# Side-chain substitutions in a minibinder against the chaperone FliS

The helical surface of FliS, a flagellar export chaperone from Caldimicrobium sp., mixes aliphatic and aromatic side chains with charged and amide groups. A binder has to cover the nonpolar patches while leaving the polar groups with either a partner or access to water. Here a 64-residue minibinder was varied against that surface, each mutant being made from the running best and compared with it. All structures and binding outcomes were predicted computationally, and none was measured in an experiment.

Target sequence: MVRPQPRYLEKEVLSANPAAHVVLLYNRAIALLKQILMAESEEDEVKRVKIRAEAFSKVVDILNYLKACLNFEKGGEIAKNLNEIYEVLIEELIRASIRWDEKPVRDSIEILEKLRDAFYAIGRA

Starting binder sequence: MSVFSNKNFKSLESIKKYFDEILKEIKSLKDSNDPKDKEKLKIIIEAFFNAHLIDFKEVEKIIK

Structure prediction before any mutation:
């Protein structure tokens, strides 16, 4: 039986494409924000509140992680702009989580989709 | 004035507009035959590619 390749080869391939990891985080955040919106049709108030609270917390965690991972030395002005964008998203989503407002949730989905599309456009160059 | 210059983002609407302009600029540079535009596109690609330092294991933990 051939011994399996060490797991570091899989990590090396995945870490050689850091844009793919960013896109995964954007897609996860988008999915969570869509869950927050879909919770509006949940008739059970306790269940609806729980779904939203958990999803908001996870989105904020993703955005804080993305912000913490910014490389200002190599990312230059784009990294600086992303830092401010993540800050505004976090602030608006926390506000929407305290006093429910669907508009910043919908806007954040749109923004994250545009961010993801920019990384897709870069990856195909 | 570059669309990638430092911006003051005070609202979600200003962020949407910023990315609309970025996506337009990327498309324009890709369609151009000007060597200066090709060089600018390369710089933008490298900046986006290098904007984050992400650890694969941390991503798995966060998205669970």
């Amino acid at each position: 039986m051939v011994r399996p390749q060490p797991r570091y080869l899989e990590k090396e391939v995945l870490s050689a494409n850091p844009a793919a990891h960013v896109v995964l985080l954007y897609n996860r955040a988008i999915a969570l924000l869509k869950q927050i919106l879909m919770a509006e049709s949940e008739e059970d108030e306790v269940k609806r509140v729980k779904i939203r609270a958990e999803a908001f917390s996870k989105v904020v965690d993703i955005l804080n992680y993305l912000k913490a991972c910014l490389n200002f030395e190599k990312g230059g002005e784009i990294a600086k702009n992303l830092n401010e964008i993540y800050e505004v998203l976090i602030e608006e989503l926390i506000r929407a989580s305290i006093r429910w407002d669907e508009k910043p949730v919908r806007d954040s989905i749109e923004i994250l989709e545009k961010l993801r599309d920019a990384f897709y456009a870069i990856g195909r160059a | 004035m570059s669309v990638f210059s430092n911006k003051n983002f005070k609202s979600l609407e200003s962020i949407k507009k910023y990315f609309d302009e970025i996506l337009k600029e990327i498309k324009s540079l890709k369609d151009s035959n000007d060597p200066k535009d090709k060089e600018k596109l390369k710089i933008i690609i490298e900046a986006f590619f290098n904007a984050h330092l992400i650890d694969f294991k941390e991503v798995e933990k966060i998205i669970k």

## 1. K7Q

Lys7, in the binder's N-terminal loop, hydrogen-bonded through its backbone to target Asn81. The glutamine mutant ranked about level with the starting design and was not kept. Gln7 lay against Asn81 without that bond, suggesting an even trade of contacts.

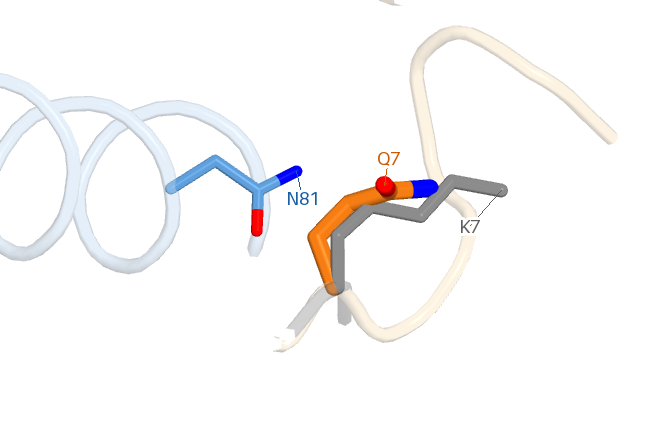
K7Q beside target Asn81, with the old side chain in gray, the new one in orange and target residues in blue. Throughout, dashed lines are the polar contacts of just the one model drawn; the discussion ignores those that don't recur across predictions.

## 2. I15Y/F49W

Ile15 in binder helix 1 sat against target Ile85, Val88 and Ile111, while binder loop residue Phe49 grazed target Pro18. The pair of mutations was predicted to impair binding. Tyr15 reached the same three residues and Trp49 rested on Pro18, but binder Ser5, Lys7 and Phe9 lost contacts with target Asn81. The bulkier tyrosine may have displaced the neighboring loop.

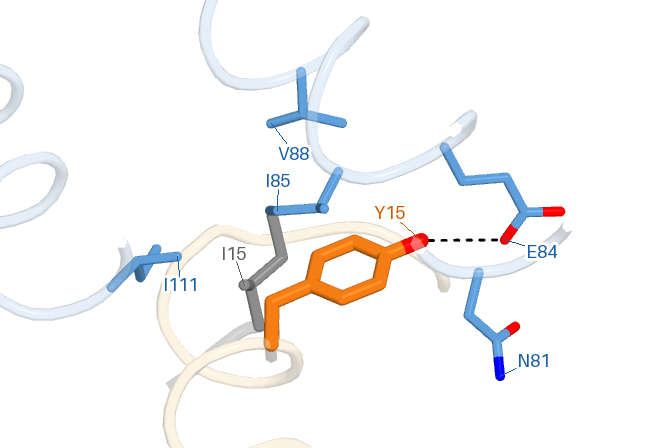
I15Y among target Asn81, Glu84, Ile85, Val88 and Ile111.

## 3. N8G/I63P

Binder loop residue Asn8 only brushed target Glu84, whereas Ile63 in binder helix 3 leaned on target Arg28 and made a backbone hydrogen bond to it. This mutant ranked worse. Neither new residue held a steady contact, and backbone bonds to target Asn81 and Cys69 also disappeared. Proline could have distorted the helix end, or glycine could have loosened the loop.

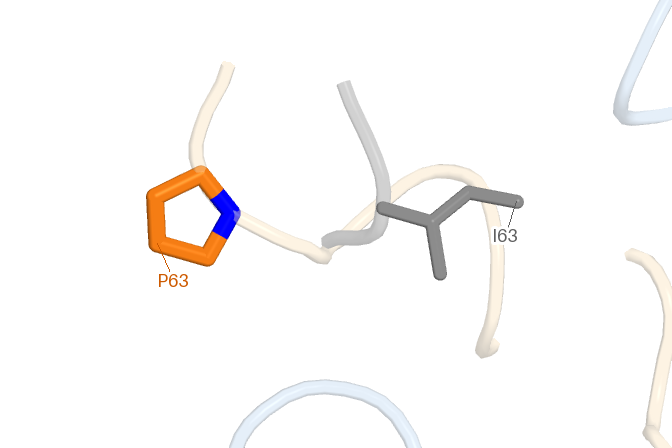
I63P, with the old binder overlaid on the new pose and no target residue near enough to draw.

## 4. I44L/F48Q/I63W

In binder helix 2, Ile44 skimmed target Ile78 and Ile122, and Phe48 nestled among target Ile78, Ala118, Phe119 and Ile122. Binder Ile63 engaged target Arg28. The triple mutant scored below the running best. Leu44 remained peripheral, and Trp63 contacted target Leu24 and Arg28 without the backbone bond. Gln48 hydrogen-bonded to the Phe119 backbone but gave up Ile78 and Ala118. Placing an amide in this nonpolar patch was a plausible cost, although it was not tested alone.

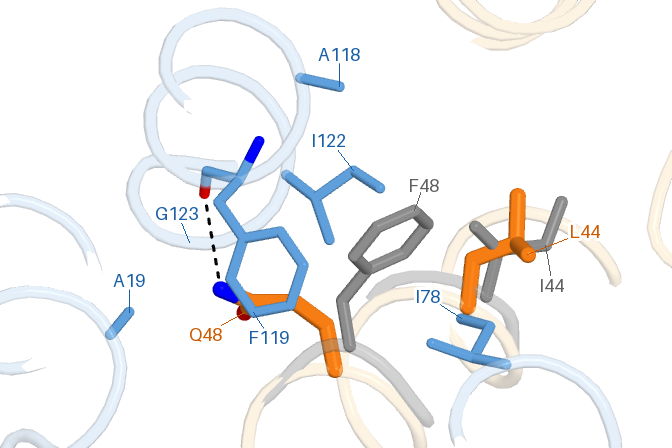
F48Q and I44L near target Ile78, Ala118, Phe119 and Ile122.

## 5. F49L

Binder Phe49 made only glancing contact with target Pro18. Leucine left predicted binding essentially unchanged and was not adopted. It reached target Ile122, while binder Lys30 let go of target Ala121 and Ala125, so gains and losses may have cancelled.

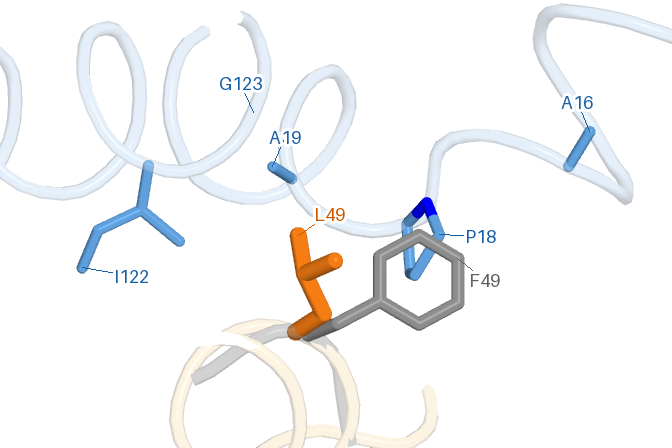
F49L with target Pro18, Ala19 and Ile122.

## 6. I15Y

Binder Ile15, which contacted target Ile85, Val88 and Ile111, was now replaced on its own. The mutant was expected to be a weaker binder. Tyr15 retained only Ile85, and binder Lys7 and Phe9 again lost contacts with target Asn81. Tyrosine was thus unfavorable even without F49W, probably because its long, polar-tipped ring fitted the aliphatic patch poorly.

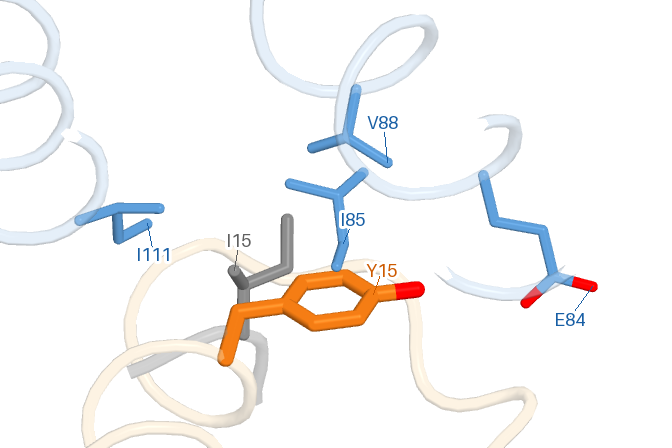
I15Y with target Glu84, Ile85, Val88 and Ile111.

## 7. K30E/E39K/L53I

Lys30 in binder helix 1 bonded to the backbone of target Ala121 and touched Ala125; Glu39 in binder helix 2 had no stable partner. Binder loop residue Leu53 shared a backbone hydrogen bond with target Cys69. The mutant ranked about the same and was set aside. Glu30 scarcely reached Ala121, while Ile53 kept the bond and added contact with target Asn71. The Lys30 contacts appeared dispensable in this combination.

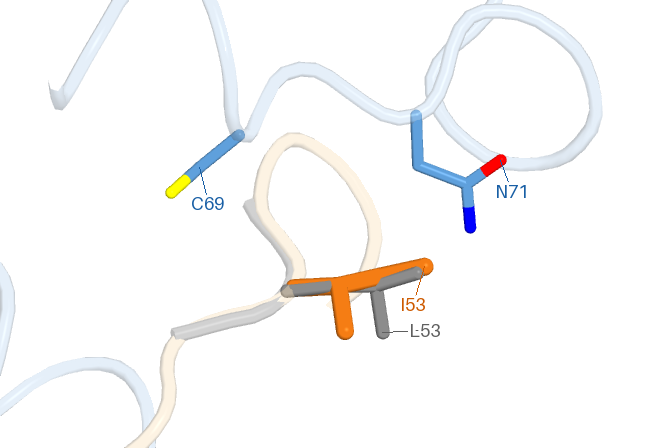
L53I beside target Cys69 and Asn71.

## 8. S11G/I44D

Binder loop residue Ser11 had no lasting target contact, and binder Ile44 lay at the edge of target Ile78 and Ile122. The mutant ranked lower. Gly11 grazed target Val88, Asp44 grazed Ile122, and binder Ile63 lost its bond to target Arg28. A carboxylate beside nonpolar residues or a more flexible loop might have been responsible.

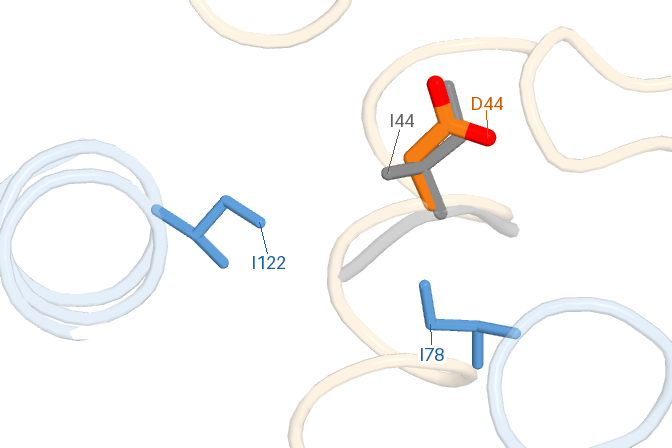
I44D near target Ile78 and Ile122.

## 9. H52E

Binder loop residue His52 occupied a pocket formed by target Val22, Leu66, Leu70 and Tyr86, hydrogen-bonding to the tyrosine. Glutamate was predicted to impair binding. It kept the hydrogen bond and the aliphatic contacts but no longer packed against Tyr86, and the distant bond to target Arg28 was lost. Burying a negative charge probably cost more than one hydrogen bond could repay.

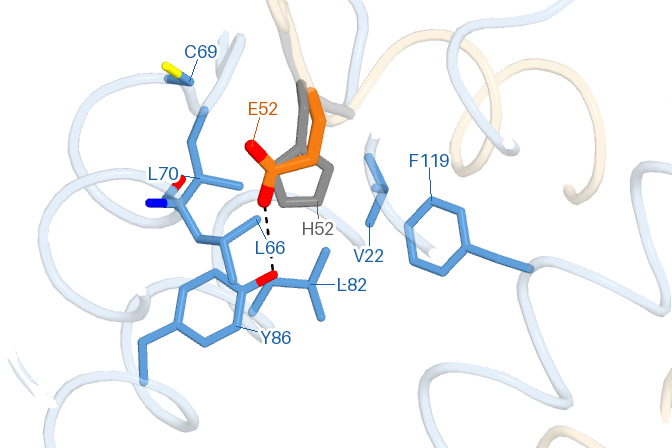
H52E among target Val22, Leu66, Leu70 and Tyr86.

## 10. F19L

Phe19 in binder helix 1 pressed against target Ile85, Lys114 and Leu115. The leucine mutant ranked better and became the running best. Leu19 exchanged Ile85 for target Ile111, and binder Asp20 gained packing against Lys114. The smaller, still hydrophobic side chain may have let the helix settle more comfortably.

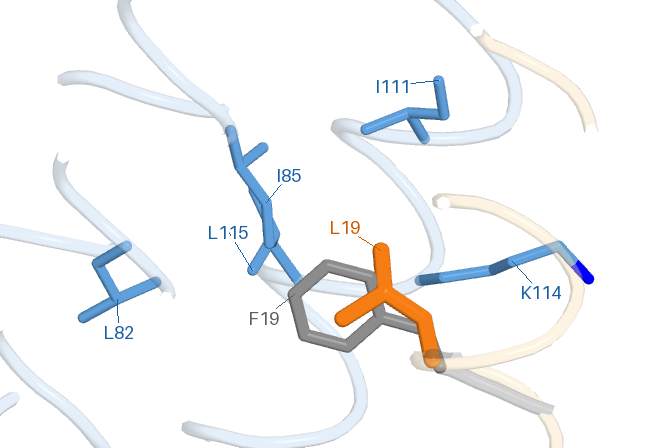
F19L with target Ile85, Ile111, Lys114 and Leu115.

## 11. I15R

With F19L in place, binder Ile15 still contacted target Ile85, Val88 and Ile111. Its arginine mutant scored below the running best. Arg15 formed a salt bridge with target Glu84 but left Val88 and Ile111, and binder Phe9 lost its packing. As with tyrosine, a larger and more polar residue seemed to disturb the adjacent loop.

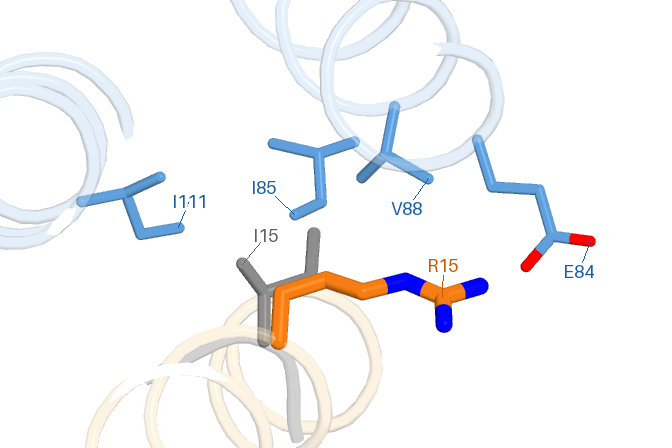
I15R with target Glu84, Ile85, Val88 and Ile111.

## 12. N8K/L19F/N50F

Binder Asn8 lightly touched target Glu84, binder Leu19 met target Ile111, Lys114 and Leu115, and binder loop residue Asn50 rested on target Lys74. The mutant was expected to be a weaker binder. Lys8 nevertheless gained a salt bridge with target Glu77 and hydrogen bonds to Asn81 and Glu84, and Phe50 stayed on Lys74. Phe19 resumed its earlier contacts, so undoing F19L was a likely cause, though not an isolated one.

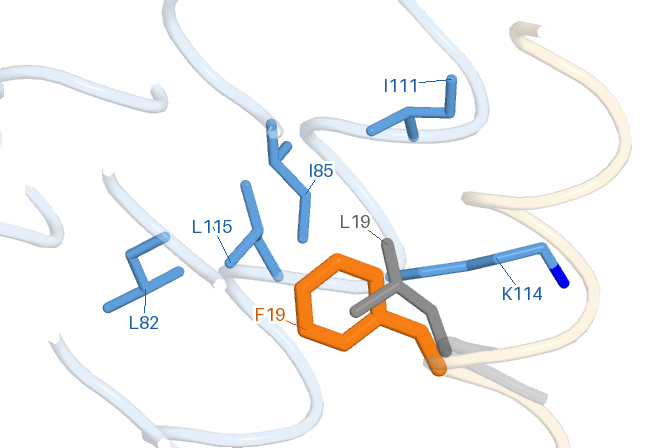
L19F with target Ile85, Ile111, Lys114 and Leu115.

## 13. N50F/H52N

Binder Asn50 lay against target Lys74, and binder His52 filled the pocket beside target Tyr86. The double mutant ranked worse. Phe50 preserved the lysine contact, but Asn52 touched only target Val22 and Phe119, and binder Asp55 lost its backbone bond to target Tyr65. Asparagine was perhaps too short to reach Tyr86.

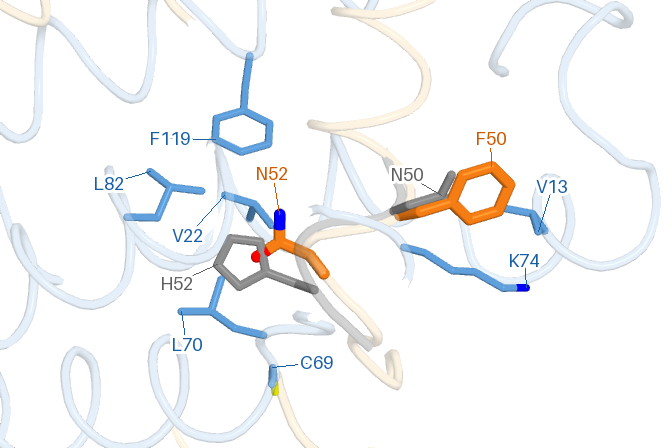
H52N and N50F near target Val22, Leu70, Lys74 and Phe119.

## 14. L23Y/H52I

Leu23 in binder helix 1 contacted target Lys114, Asp117 and Ala118, while binder His52 bonded to target Tyr86. Together the mutations were predicted to impair binding. Tyr23 kept only Asp117, and Ile52 met target Val22 and Phe119 with no hydrogen bond. Poorer packing at either position could have accounted for the result.

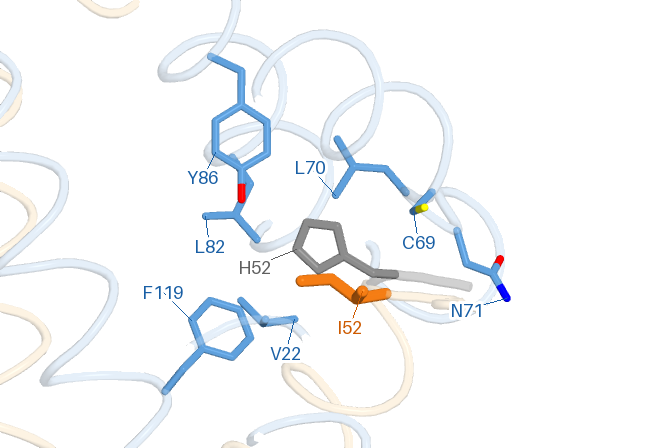
H52I among target Val22, Leu70, Tyr86 and Phe119.

## 15. K7Q/L53Y

In the running best, binder Lys7 just reached target Glu84, and binder Leu53 paired its backbone with that of target Cys69. The mutant ranked higher, and both mutations were carried forward. Gln7 had no steady contact and Tyr53 kept the same bond, so the local contacts did not explain the gain. Elsewhere, binder Ile26 and Ile62 gained packing on target Ile122 and Leu25, respectively, which may have helped.

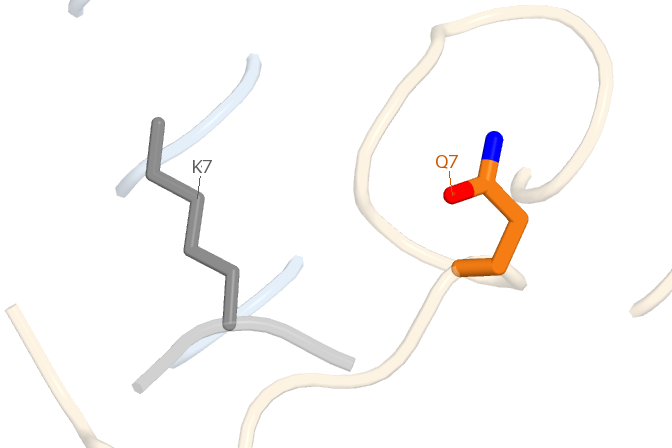
K7Q, with the old binder overlaid on the new pose and no target residue near enough to draw.

## 16. F49Y/A51P/Y53R

In the loop after binder helix 2, Phe49 now contacted target Pro18, Ala19, Ile122 and Gly123. Binder Ala51 and Tyr53 made backbone bonds to target Asn71 and Cys69, respectively. The mutant was expected to be a stronger binder and became the running best.

Tyr49 lay against target Ala19, Val22 and Phe119. Pro51, which lacks a backbone NH to donate, had no steady contact. Arg53 touched Cys69, bonded through its backbone to target Tyr65, and hydrogen-bonded to the backbones of target Ala68 and Leu70. The loop appeared to have rearranged, and no single mutation could be credited.

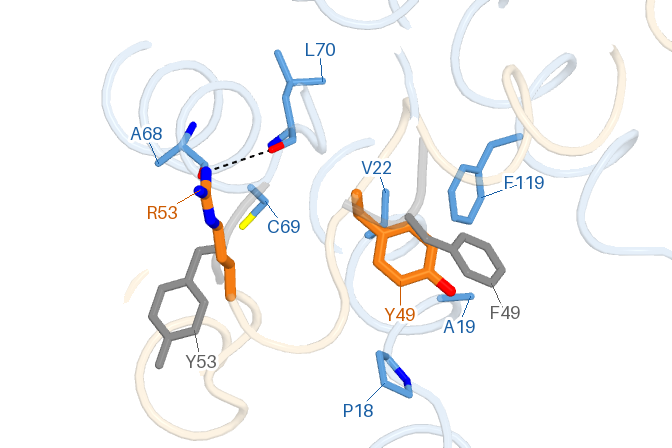
F49Y and Y53R near target Ala19, Val22, Ala68, Cys69, Leu70 and Phe119, with the old binder overlaid on the new pose.

## 17. L23I

Binder Leu23 now only skirted target Asp117, Ala118 and Ala121. The isoleucine mutant scored on a par with the running best and was not retained. Ile23 packed against target Lys114, Asp117 and Ala118, but binder Arg53 lost its bond to target Ala68, possibly offsetting the closer fit.

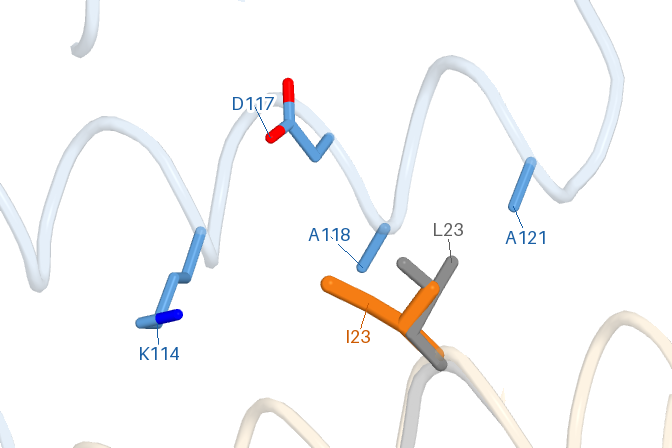
L23I with target Lys114, Asp117, Ala118 and Ala121.

## 18. A47E/E58Q

Ala47 in binder helix 2 was tucked against target Gly75, Ile78 and Ala79, with a backbone bond to target Asn71. Glu58 in binder helix 3 rested on target Tyr65. The mutant ranked far worse. Gln58 preserved its contact, whereas Glu47 kept only Ile78, and binder Ile43 came away from Gly75. The tight site probably could not accommodate a long, charged side chain.

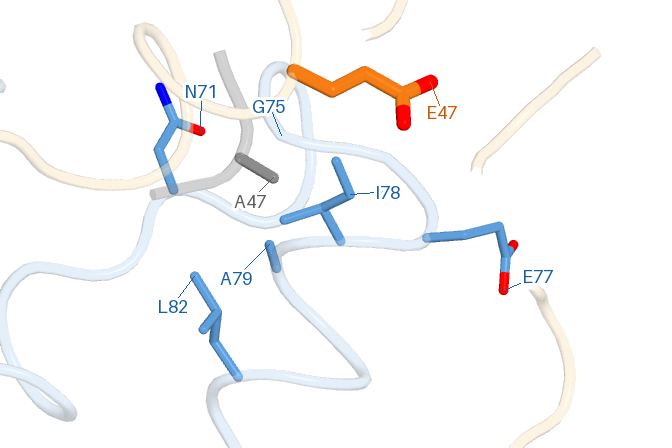
A47E with target Asn71, Gly75, Ile78 and Ala79.

## 19. S14E/H52N/E58Q

Ser14 in binder helix 1 had no stable target contact, nor by this stage did binder His52, while binder Glu58 touched target Tyr65. The mutant ranked about the same and was not kept. Glu14 and Asn52 remained unengaged, and Gln58 stayed on Tyr65. Histidine apparently mattered only while it occupied the pocket. Tolerance of E58Q here also pointed to A47E as the main liability in the preceding mutant.

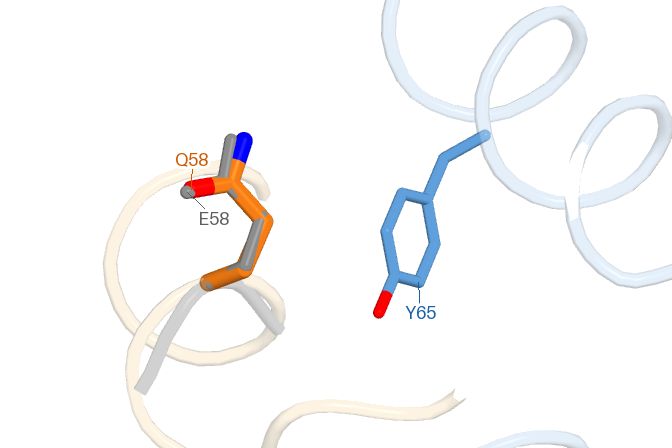
E58Q beside target Tyr65.

## The final design

The overall best was mutant 16, which carried K7Q/F19L/F49Y/A51P/L53R relative to the start. It ranked far better than the starting design, and its interface was predicted with confidence.

Final binder sequence: MSVFSNQNFKSLESIKKYLDEILKEIKSLKDSNDPKDKEKLKIIIEAFYNPHRIDFKEVEKIIK

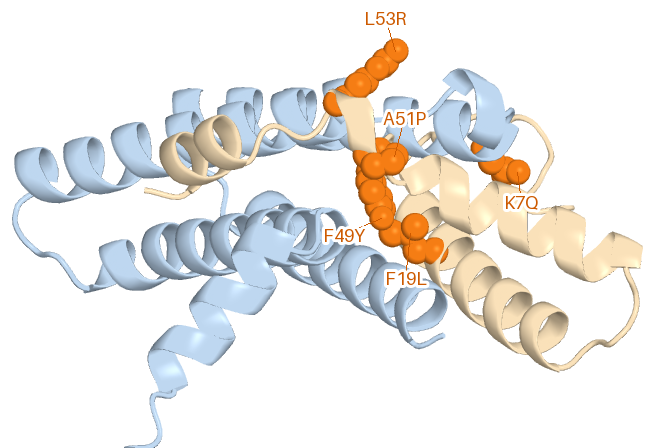
The final complex, with the target in pale blue, the binder in pale orange and side chains that differ from the start as orange spheres.

## What the predictions favored against FliS

Along binder helix 1, the predictions favored medium-sized aliphatic residues, with Leu12, Ile15 and Leu19 covering the patch around target Ile85, Val88, Ile111 and Leu115. Complementary charges bordered it: binder Lys16 paired with target Asp107 and Glu110, and binder Asp20 with target Lys114. The binder's N-terminal backbone and Tyr18 hydrogen-bonded to target Asn81.

In binder helix 2, the preferred arrangement placed a small residue, Ala47, against target Gly75 and Ala79, and an aromatic one, Phe48, against target Leu82, Phe119 and Ile122. The following binder loop fared best with Tyr49, Pro51 and Arg53 together, supplying a ring near target Val22 and hydrogen bonds to the target backbone around Cys69. Binder helix 3 added packing on target His21, Leu25 and Tyr65, and a backbone bond to target Arg28.

The predictions disfavored tyrosine or arginine at binder position 15, phenylalanine rather than leucine at 19, and replacement of His52 while it filled its pocket. Mutants that put polar groups against nonpolar surface at binder positions 44, 48 and especially 47, or proline at 63, also ranked lower, although each carried other mutations. A new salt bridge or hydrogen bond did not by itself ensure better predicted binding, particularly when close nonpolar packing was lost.